# Nanobody substitutions against TusB

The target is the sulfur relay protein TusB from the Asgard group.

Target sequence: MSHSRVVVDMMKYLIWLSSDCRDLTEIVGALKKGGHEVGILLVQDGTYLADKGCSESKKLKEFGTKLYASKHHVEERGIGNRLTTVVELVDVGKVVDVIMEEYDKVISL

Starting nanobody, numbered sequentially along the chain: QVQLQESGGGLVAAGGSLRLSCAASGNNVRFYLMGWYRQAPGKERELVASITSKGKIKYADSVKGRFTISRDNAKNTVYLAMASLKPEDTAVYYCAALTAEYDEETGEYPDFTLYWGQGTQVTVSS

Here is the predicted structure of the unmutated complex.
């Protein structure tokens, strides 16, 4: 019925973060303002964004987005007891499912 | 470490066909998910097609029915057969692989990474 103006208004974006303690406010804000759903997957040094020692970690909780972190990279860095917010710890099998089933686009940072 | 090498891009007339290939290599790695993304000038990189090691496939809506992804696990190579090409398919096409590397301390493959190729240009003229 209604057509061109509502086509693909909402997409599901997964932010794949591998860089340390990065402020995601601008990109998360822009995607949400565009009507999109956002999830964040923290891998490698990106897991430090959820660590108490990262100045940006409190903002992560405030985004209200689905949060995942690599179980292996969290354990490797010894930060499992230092996480400032609830994240789902994932292995590679779960990451495949997330990319294939739950999100339309992946942004690597 | 993993290397991804794309090939098969080029210039083709609208309605034409191309076949992209991506050969993956790496020691002590498993390739869980391979696929193709594309990026047109001024746009974000978007999924085109992906395929798991078990053969599950996902396509972007914009390419369904025109593109076919396939995989040769023995060669760690993924292919994208592109048919009925349109000018809007013009982009740099990137191979991507979700991999996991062997960890000697655990004897398992827990350390996953998303790798990208250098990209191959596909240009569709009218």
């Amino acid at each position: 019925m209604s057509h061109s103006r509502v086509v693909v208004d909402m997409m599901k974006y997964l932010i794949w973060l591998s860089s340390d303690c990065r402020d995601l406010t601008e990109i998360v804000g822009a995607l949400k303002k565009g009507g999109h759903e956002v999830g964040i997957l923290l891998v490698q040094d990106g897991t430090y964004l959820a660590d108490k020692g990262c100045s940006e970690s409190k903002k992560l909780k405030e985004f209200g987005t689905k949060l995942y972190a690599s179980k292996h990279h969290v354990e490797e860095r010894g930060i499992g007891n230092r996480l400032t917010t609830v994240v789902e710890l994932v292995d590679v099998g779960k990451v495949v499912d997330v990319i294939m089933e739950e999100y339309d686009k992946v942004i690597s940072l | 470490q993993v290397q991804l090498q794309e090939s098969g891009g080029g210039l083709v007339a609208a309605g034409g066909s191309l076949r992209l290939s991506c050969a993956a290599s790496g020691n002590n790695v498993r390739f869980y998910l391979m696929g193709w993304y594309r990026q047109a000038p001024g746009k974000e990189r978007e999924l085109v097609a992906s395929i798991t090691s078990k053969g599950k496939i996902k396509y972007a809506d914009s390419v369904k029915g025109r593109f076919t992804i396939s995989r040769d696990n023995a060669k760690n190579t993924v292919y994208l057969a592109m048919a009925s090409l349109k000018p809007e398919d013009t982009a740099v096409y990137y191979c991507a692989a979700l991999t996991a590397e062997y960890d000697e301390e655990t004897g398992e493959y827990p350390d996953f990474t998303l790798y990208w190729g250098q990209g191959t240009q596909v240009t569709v003229s009218s």

All structures and outcomes here are computed rather than measured, with each substitution judged by how a predictive model rates the interface.

## CDR contacts around target Val92 and Met100

Step 1 makes Phe112Val in CDR3, where the ring lies against target Trp16, Val43, Ser70, Asp91, Val92 and Val95. The variant is predicted to bind more weakly than the starting design. Valine reaches only Val92, probably being too small to fill this largely nonpolar pocket.

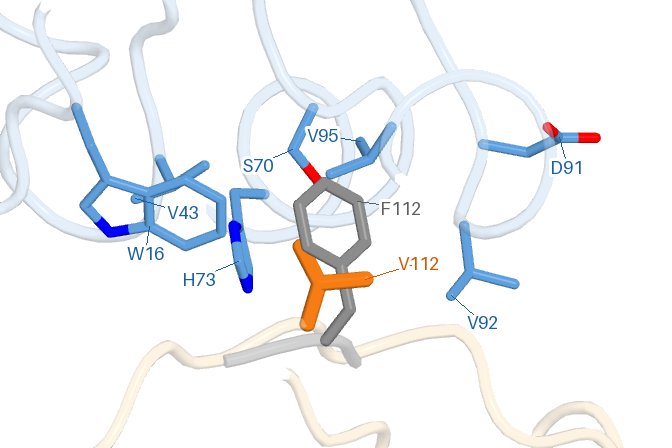
Phe112Val, with the old side chain in gray, the new one in orange and target residues, including Trp16, Val92 and Val95, in blue. These views use one predicted model apiece and draw its polar contacts as dashes; a bond that most other predictions lack is treated as absent in the text.

Step 2 introduces Lys58Trp in CDR2. The lysine hydrogen-bonds to the backbone of target Ile99 and Tyr103 and rests against Met100. This variant scores far below the start, and the model cannot place it reliably. A rigid indole likely cannot replace a flexible amine that reaches backbone carbonyls.

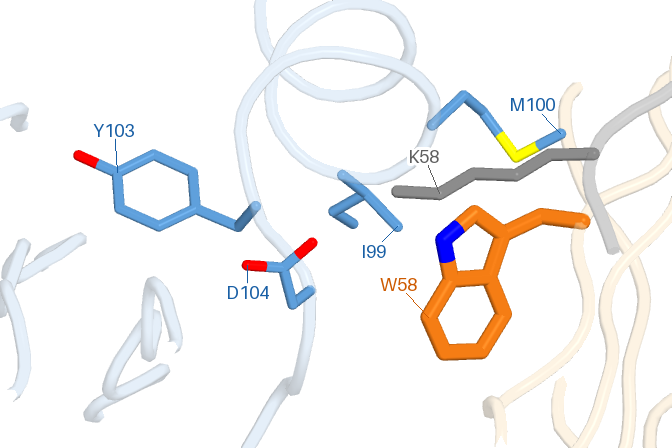
Lys58Trp beside target Ile99, Met100 and Tyr103.

Step 3 combines Tyr32Asn and Leu33Phe in CDR1 with Asp111Ser in CDR3. Tyr32 touches target Val92, Leu33 touches Ile99 and Met100, and Asp111 meets His72 and hydrogen-bonds to His73, near the like-charged Glu76. Predicted binding is weaker. The new residues keep those contacts and the charge clash disappears, but binder Lys58 loses its bond to target Tyr103. No single substitution can be blamed.

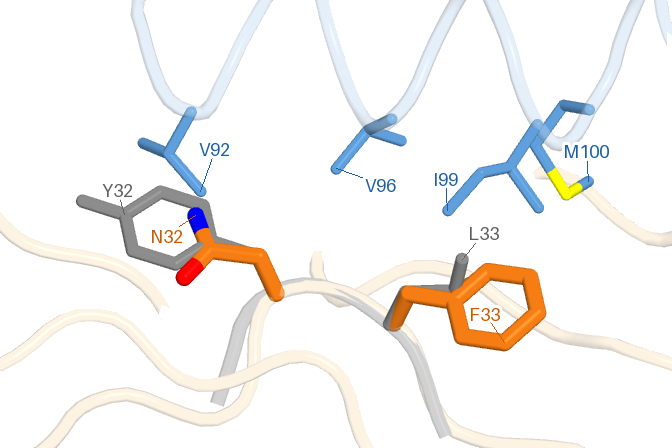
Leu33Phe and Tyr32Asn with target Val92, Val96, Ile99 and Met100.

In step 4, Tyr32Trp alone replaces the ring on target Val92. The result is about level with the start, which remains the running best. Tryptophan also reaches target Val96, but extra contact here apparently adds little.

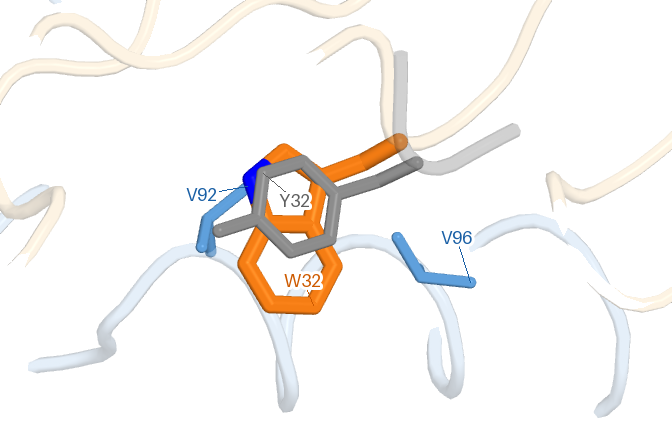
Tyr32Trp next to target Val92 and Val96.

Step 5, Leu33Asp, changes the side chain lying on target Ile99 and Met100. The variant is predicted to bind far more weakly, with no dependable binding arrangement. Pressing a carboxylate against these nonpolar residues would likely cost it its water without supplying a polar partner.

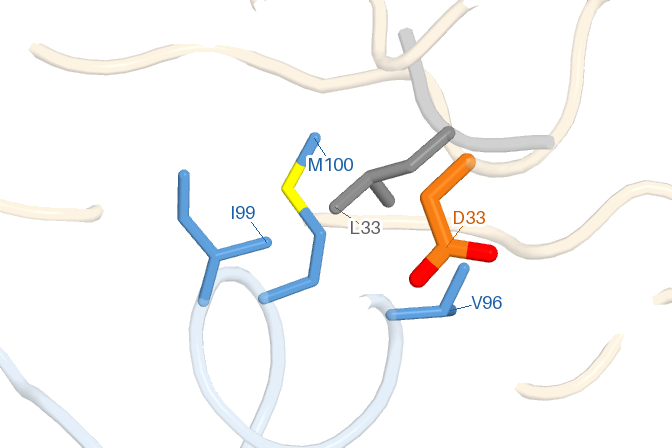
Leu33Asp near target Val96, Ile99 and Met100.

## The hydrophobic face and the backbone near target Ile99

Step 6 makes Leu98Val in CDR3, where leucine contacts target Trp16, Val92, Val95 and Val96. It scores above the start and becomes the running best. Valine keeps only Trp16, while binder Leu33 gains target Val96. The shorter side chain may let neighboring loops settle more comfortably.

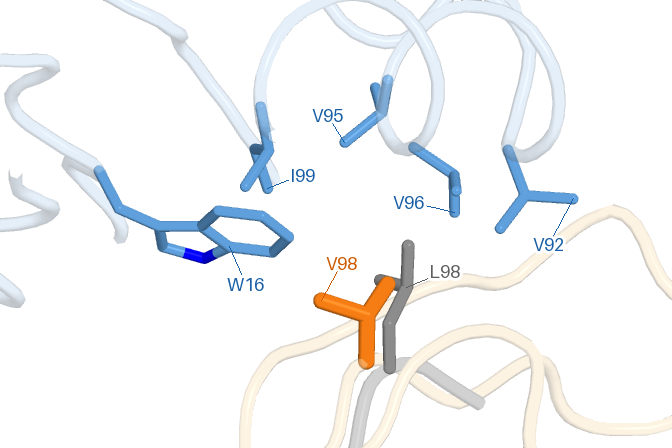
Leu98Val among target Trp16, Val92, Val95 and Val96.

Step 7 applies Ser50Lys to a CDR2 serine that only grazes target Met100. The variant is predicted to bind more weakly than the running best. The new lysine lies against Met100 and bonds to the target Ile99 backbone, but binder Lys58 loses its bonds to Ile99 and Tyr103. The two amines seem to compete for one site.

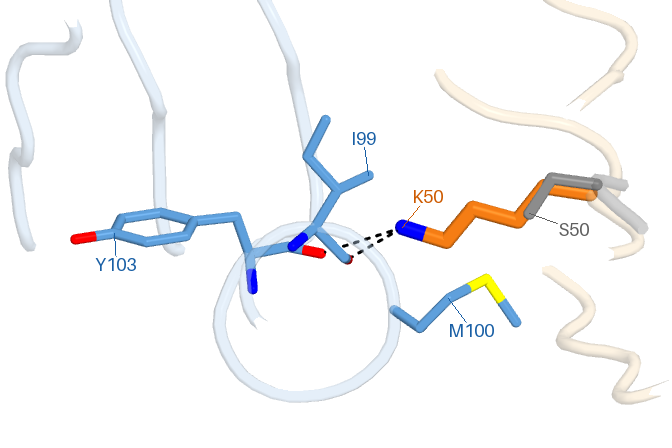
Ser50Lys with target Ile99, Met100 and Tyr103.

In step 8, Phe112Asp replaces the ring in the pocket lined by target Trp16, Val43 and Val95. The design scores below the running best. Aspartate hydrogen-bonds to target Ser70 and His73 and touches Val92, but the binder shifts, and its framework Glu44 loses links to target Tyr13 and Lys105. As with valine, the missing bulky ring is the likely cause.

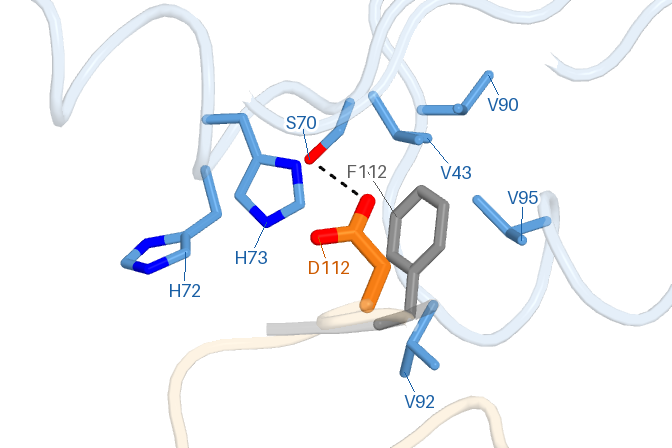
Phe112Asp near target Ser70, His73 and Val92.

Step 9 joins Tyr32Leu, Val98Asp and Pro110Ile, at positions touching target Val92, Trp16 and His72, respectively. Predicted binding is far weaker, and no trustworthy complex emerges. A charge at the nonpolar position 98 is a plausible cause, though it is not tested alone.

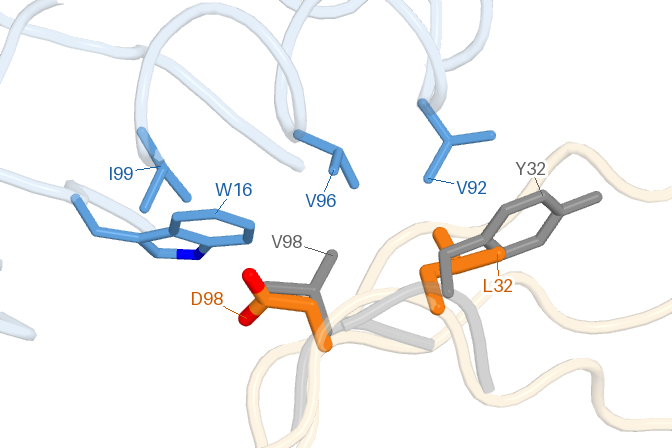
Val98Asp and Tyr32Leu, with the variant laid onto the earlier design's pose, near target Trp16 and Val92.

Step 10 combines Lys58Arg with Thr113Pro and Leu114Gln in CDR3. Lys58 bonds to the target backbone, Thr113 brushes target Trp16 and Gln44, and Leu114 rests on Trp16. The variant scores far below the running best, and its placement is uncertain. Arginine's different geometry, proline's backbone constraint or glutamine's polarity could each contribute.

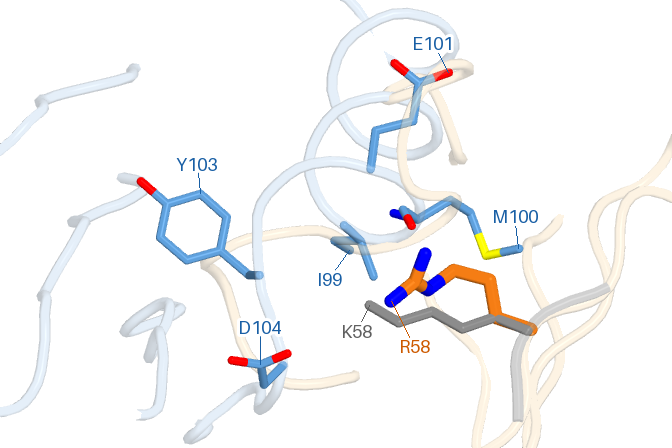
Lys58Arg, with the variant laid onto the earlier design's pose, beside target Ile99, Met100 and Tyr103.

## Around target Trp16 and Gln44

Step 11 makes Thr113Asp, at the threonine in marginal contact with target Trp16 and Gln44. The variant is predicted to bind more tightly and is carried forward with Val98. Aspartate hydrogen-bonds to Trp16, probably through the indole NH, turning a glancing contact into a specific one.

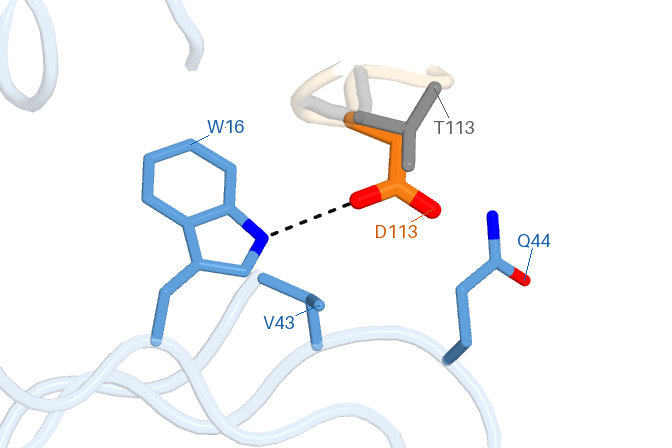
Thr113Asp with target Trp16, Val43 and Gln44.

Step 12, Asp113Tyr, replaces that hydrogen-bond partner of target Trp16. It scores far below the running best. Tyrosine lies against target Gln44 without bonding to Trp16, and binder Glu44 loses contact with target Tyr13. The site appears to suit a short acceptor better than a large ring.

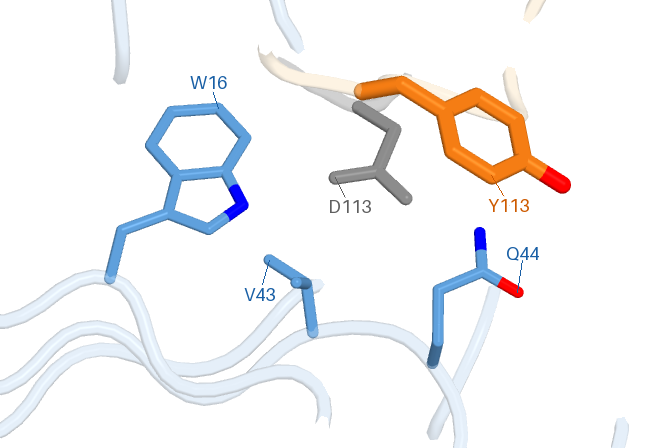
Asp113Tyr with target Trp16, Val43 and Gln44.

Step 13 brings together Tyr32Phe, Lys58Gly and Leu114Tyr. Tyr32 touches target Val92, Leu114 touches Trp16, and Lys58 here bonds to the backbone of Ile99, Met100 and Tyr103. The design is predicted to bind far more weakly. Both new rings keep their partners, and Phe32 adds target Val96, but glycine makes no lasting contact. Losing the lysine's bonds is a likely, though not isolated, cause.

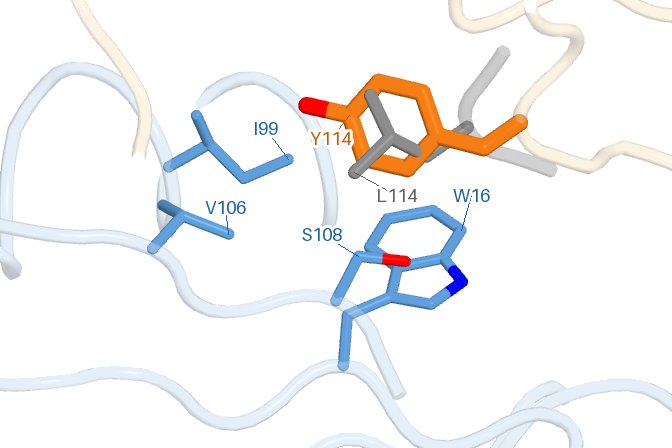
Leu114Tyr near target Trp16, Val106 and Ser108.

## CDR3 near target Val92

Step 14 combines Tyr32Asn, Thr99Val and Pro110Gln. Tyr32 touches target Val92, binder Thr99 has no persistent partner, and Pro110 meets target His72. The variant scores above the running best, and all three substitutions are kept. Asn32 retains Val92, and Val99 still makes no stable contact. Gln110 contacts target His72, Asp91 and Val92 and hydrogen-bonds to the Val92 backbone, while binder Phe112 gains a backbone bond to target Gln44. These bonds may explain the gain, but credit cannot be assigned to one substitution.

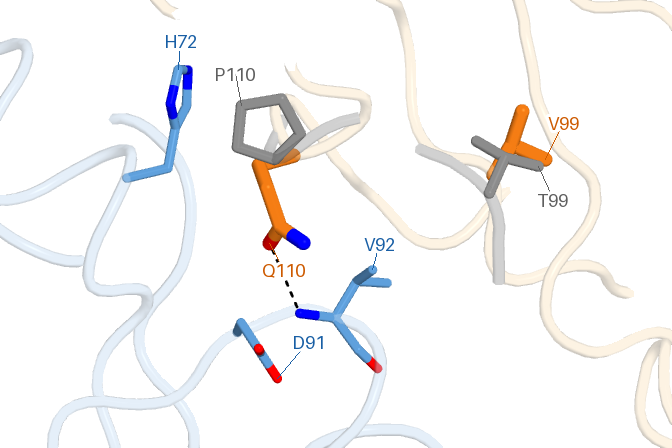
Pro110Gln and Thr99Val with target His72, Asp91 and Val92.

Step 15, Val98Ala, trims the side chain touching target Trp16. Predicted binding is far weaker. Alanine holds no consistent contact, and binder Glu44 loses its bonds to target Tyr13 and Lys105. Since valine also scores above leucine, this position seems to need an intermediate size.

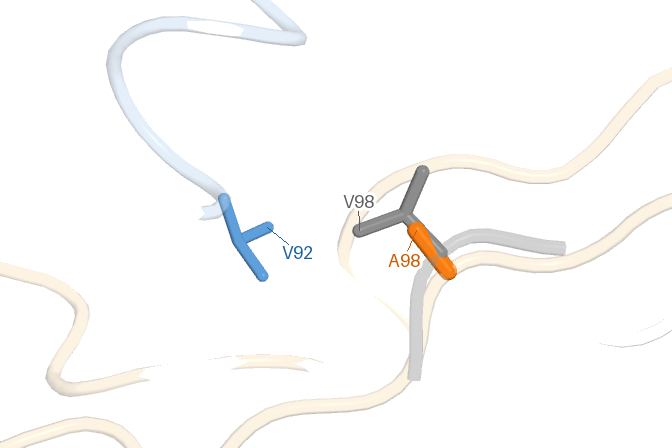
Val98Ala, with the old binder laid onto the new pose, near target Val92.

Step 16 makes Ala100Ile in CDR3, where alanine sits against target Val92. The variant scores far below the running best. Isoleucine still touches Val92, but the binder moves: its Asn32 leaves Val92, and its Glu44 again loses target Tyr13 and Lys105. The branched side chain probably lacks room.

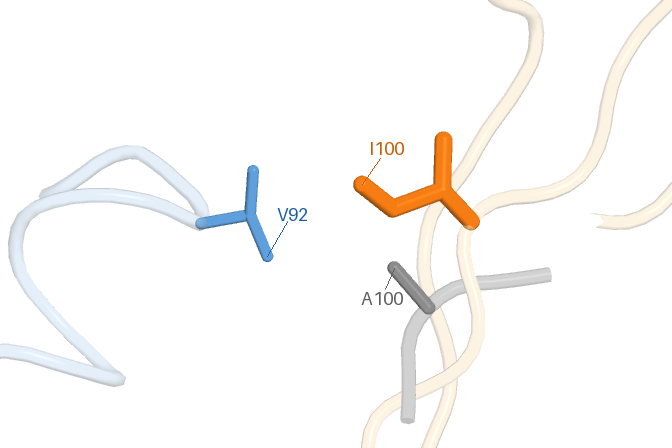
Ala100Ile against target Val92.

## The complete interface

The best design is that of step 14, carrying Tyr32Asn, Leu98Val, Thr99Val, Pro110Gln and Thr113Asp. It is predicted to bind far more tightly than the start, with a confidently modelled interface.

Final sequence: QVQLQESGGGLVAAGGSLRLSCAASGNNVRFNLMGWYRQAPGKERELVASITSKGKIKYADSVKGRFTISRDNAKNTVYLAMASLKPEDTAVYYCAAVVAEYDEETGEYQDFDLYWGQGTQVTVSS

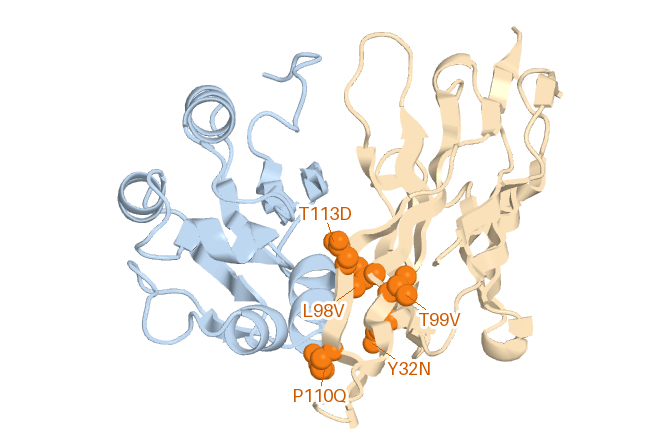
The final complex, with the target in pale blue, the binder in pale orange and side chains that differ from the start as orange spheres.

The predictions favor well-fitted nonpolar side chains on the target face running from Trp16 through Val92, Val95 and Val96 to Ile99 and Met100. On the binder, that means a large ring at 112, leucine at 33, a medium-sized valine at 98 and a small alanine at 100. Position 32 appears more tolerant.

Around that core, they favor precisely placed polar groups: binder Lys58 on the backbone of target Ile99 and Tyr103, and binder Asp113 on target Trp16. Binder Gln110 on the target Val92 backbone may also help. The final model further pairs binder Glu44 with target Tyr13 and Lys105, and binder Lys56 with target Glu101, though neither residue is varied.

The predictions disfavor aspartate at binder positions 33 and 112, shrinking 112, trimming 98 to alanine, and adding bulk at 100 or 113. They also argue against replacing Lys58 or setting a rival lysine at 50.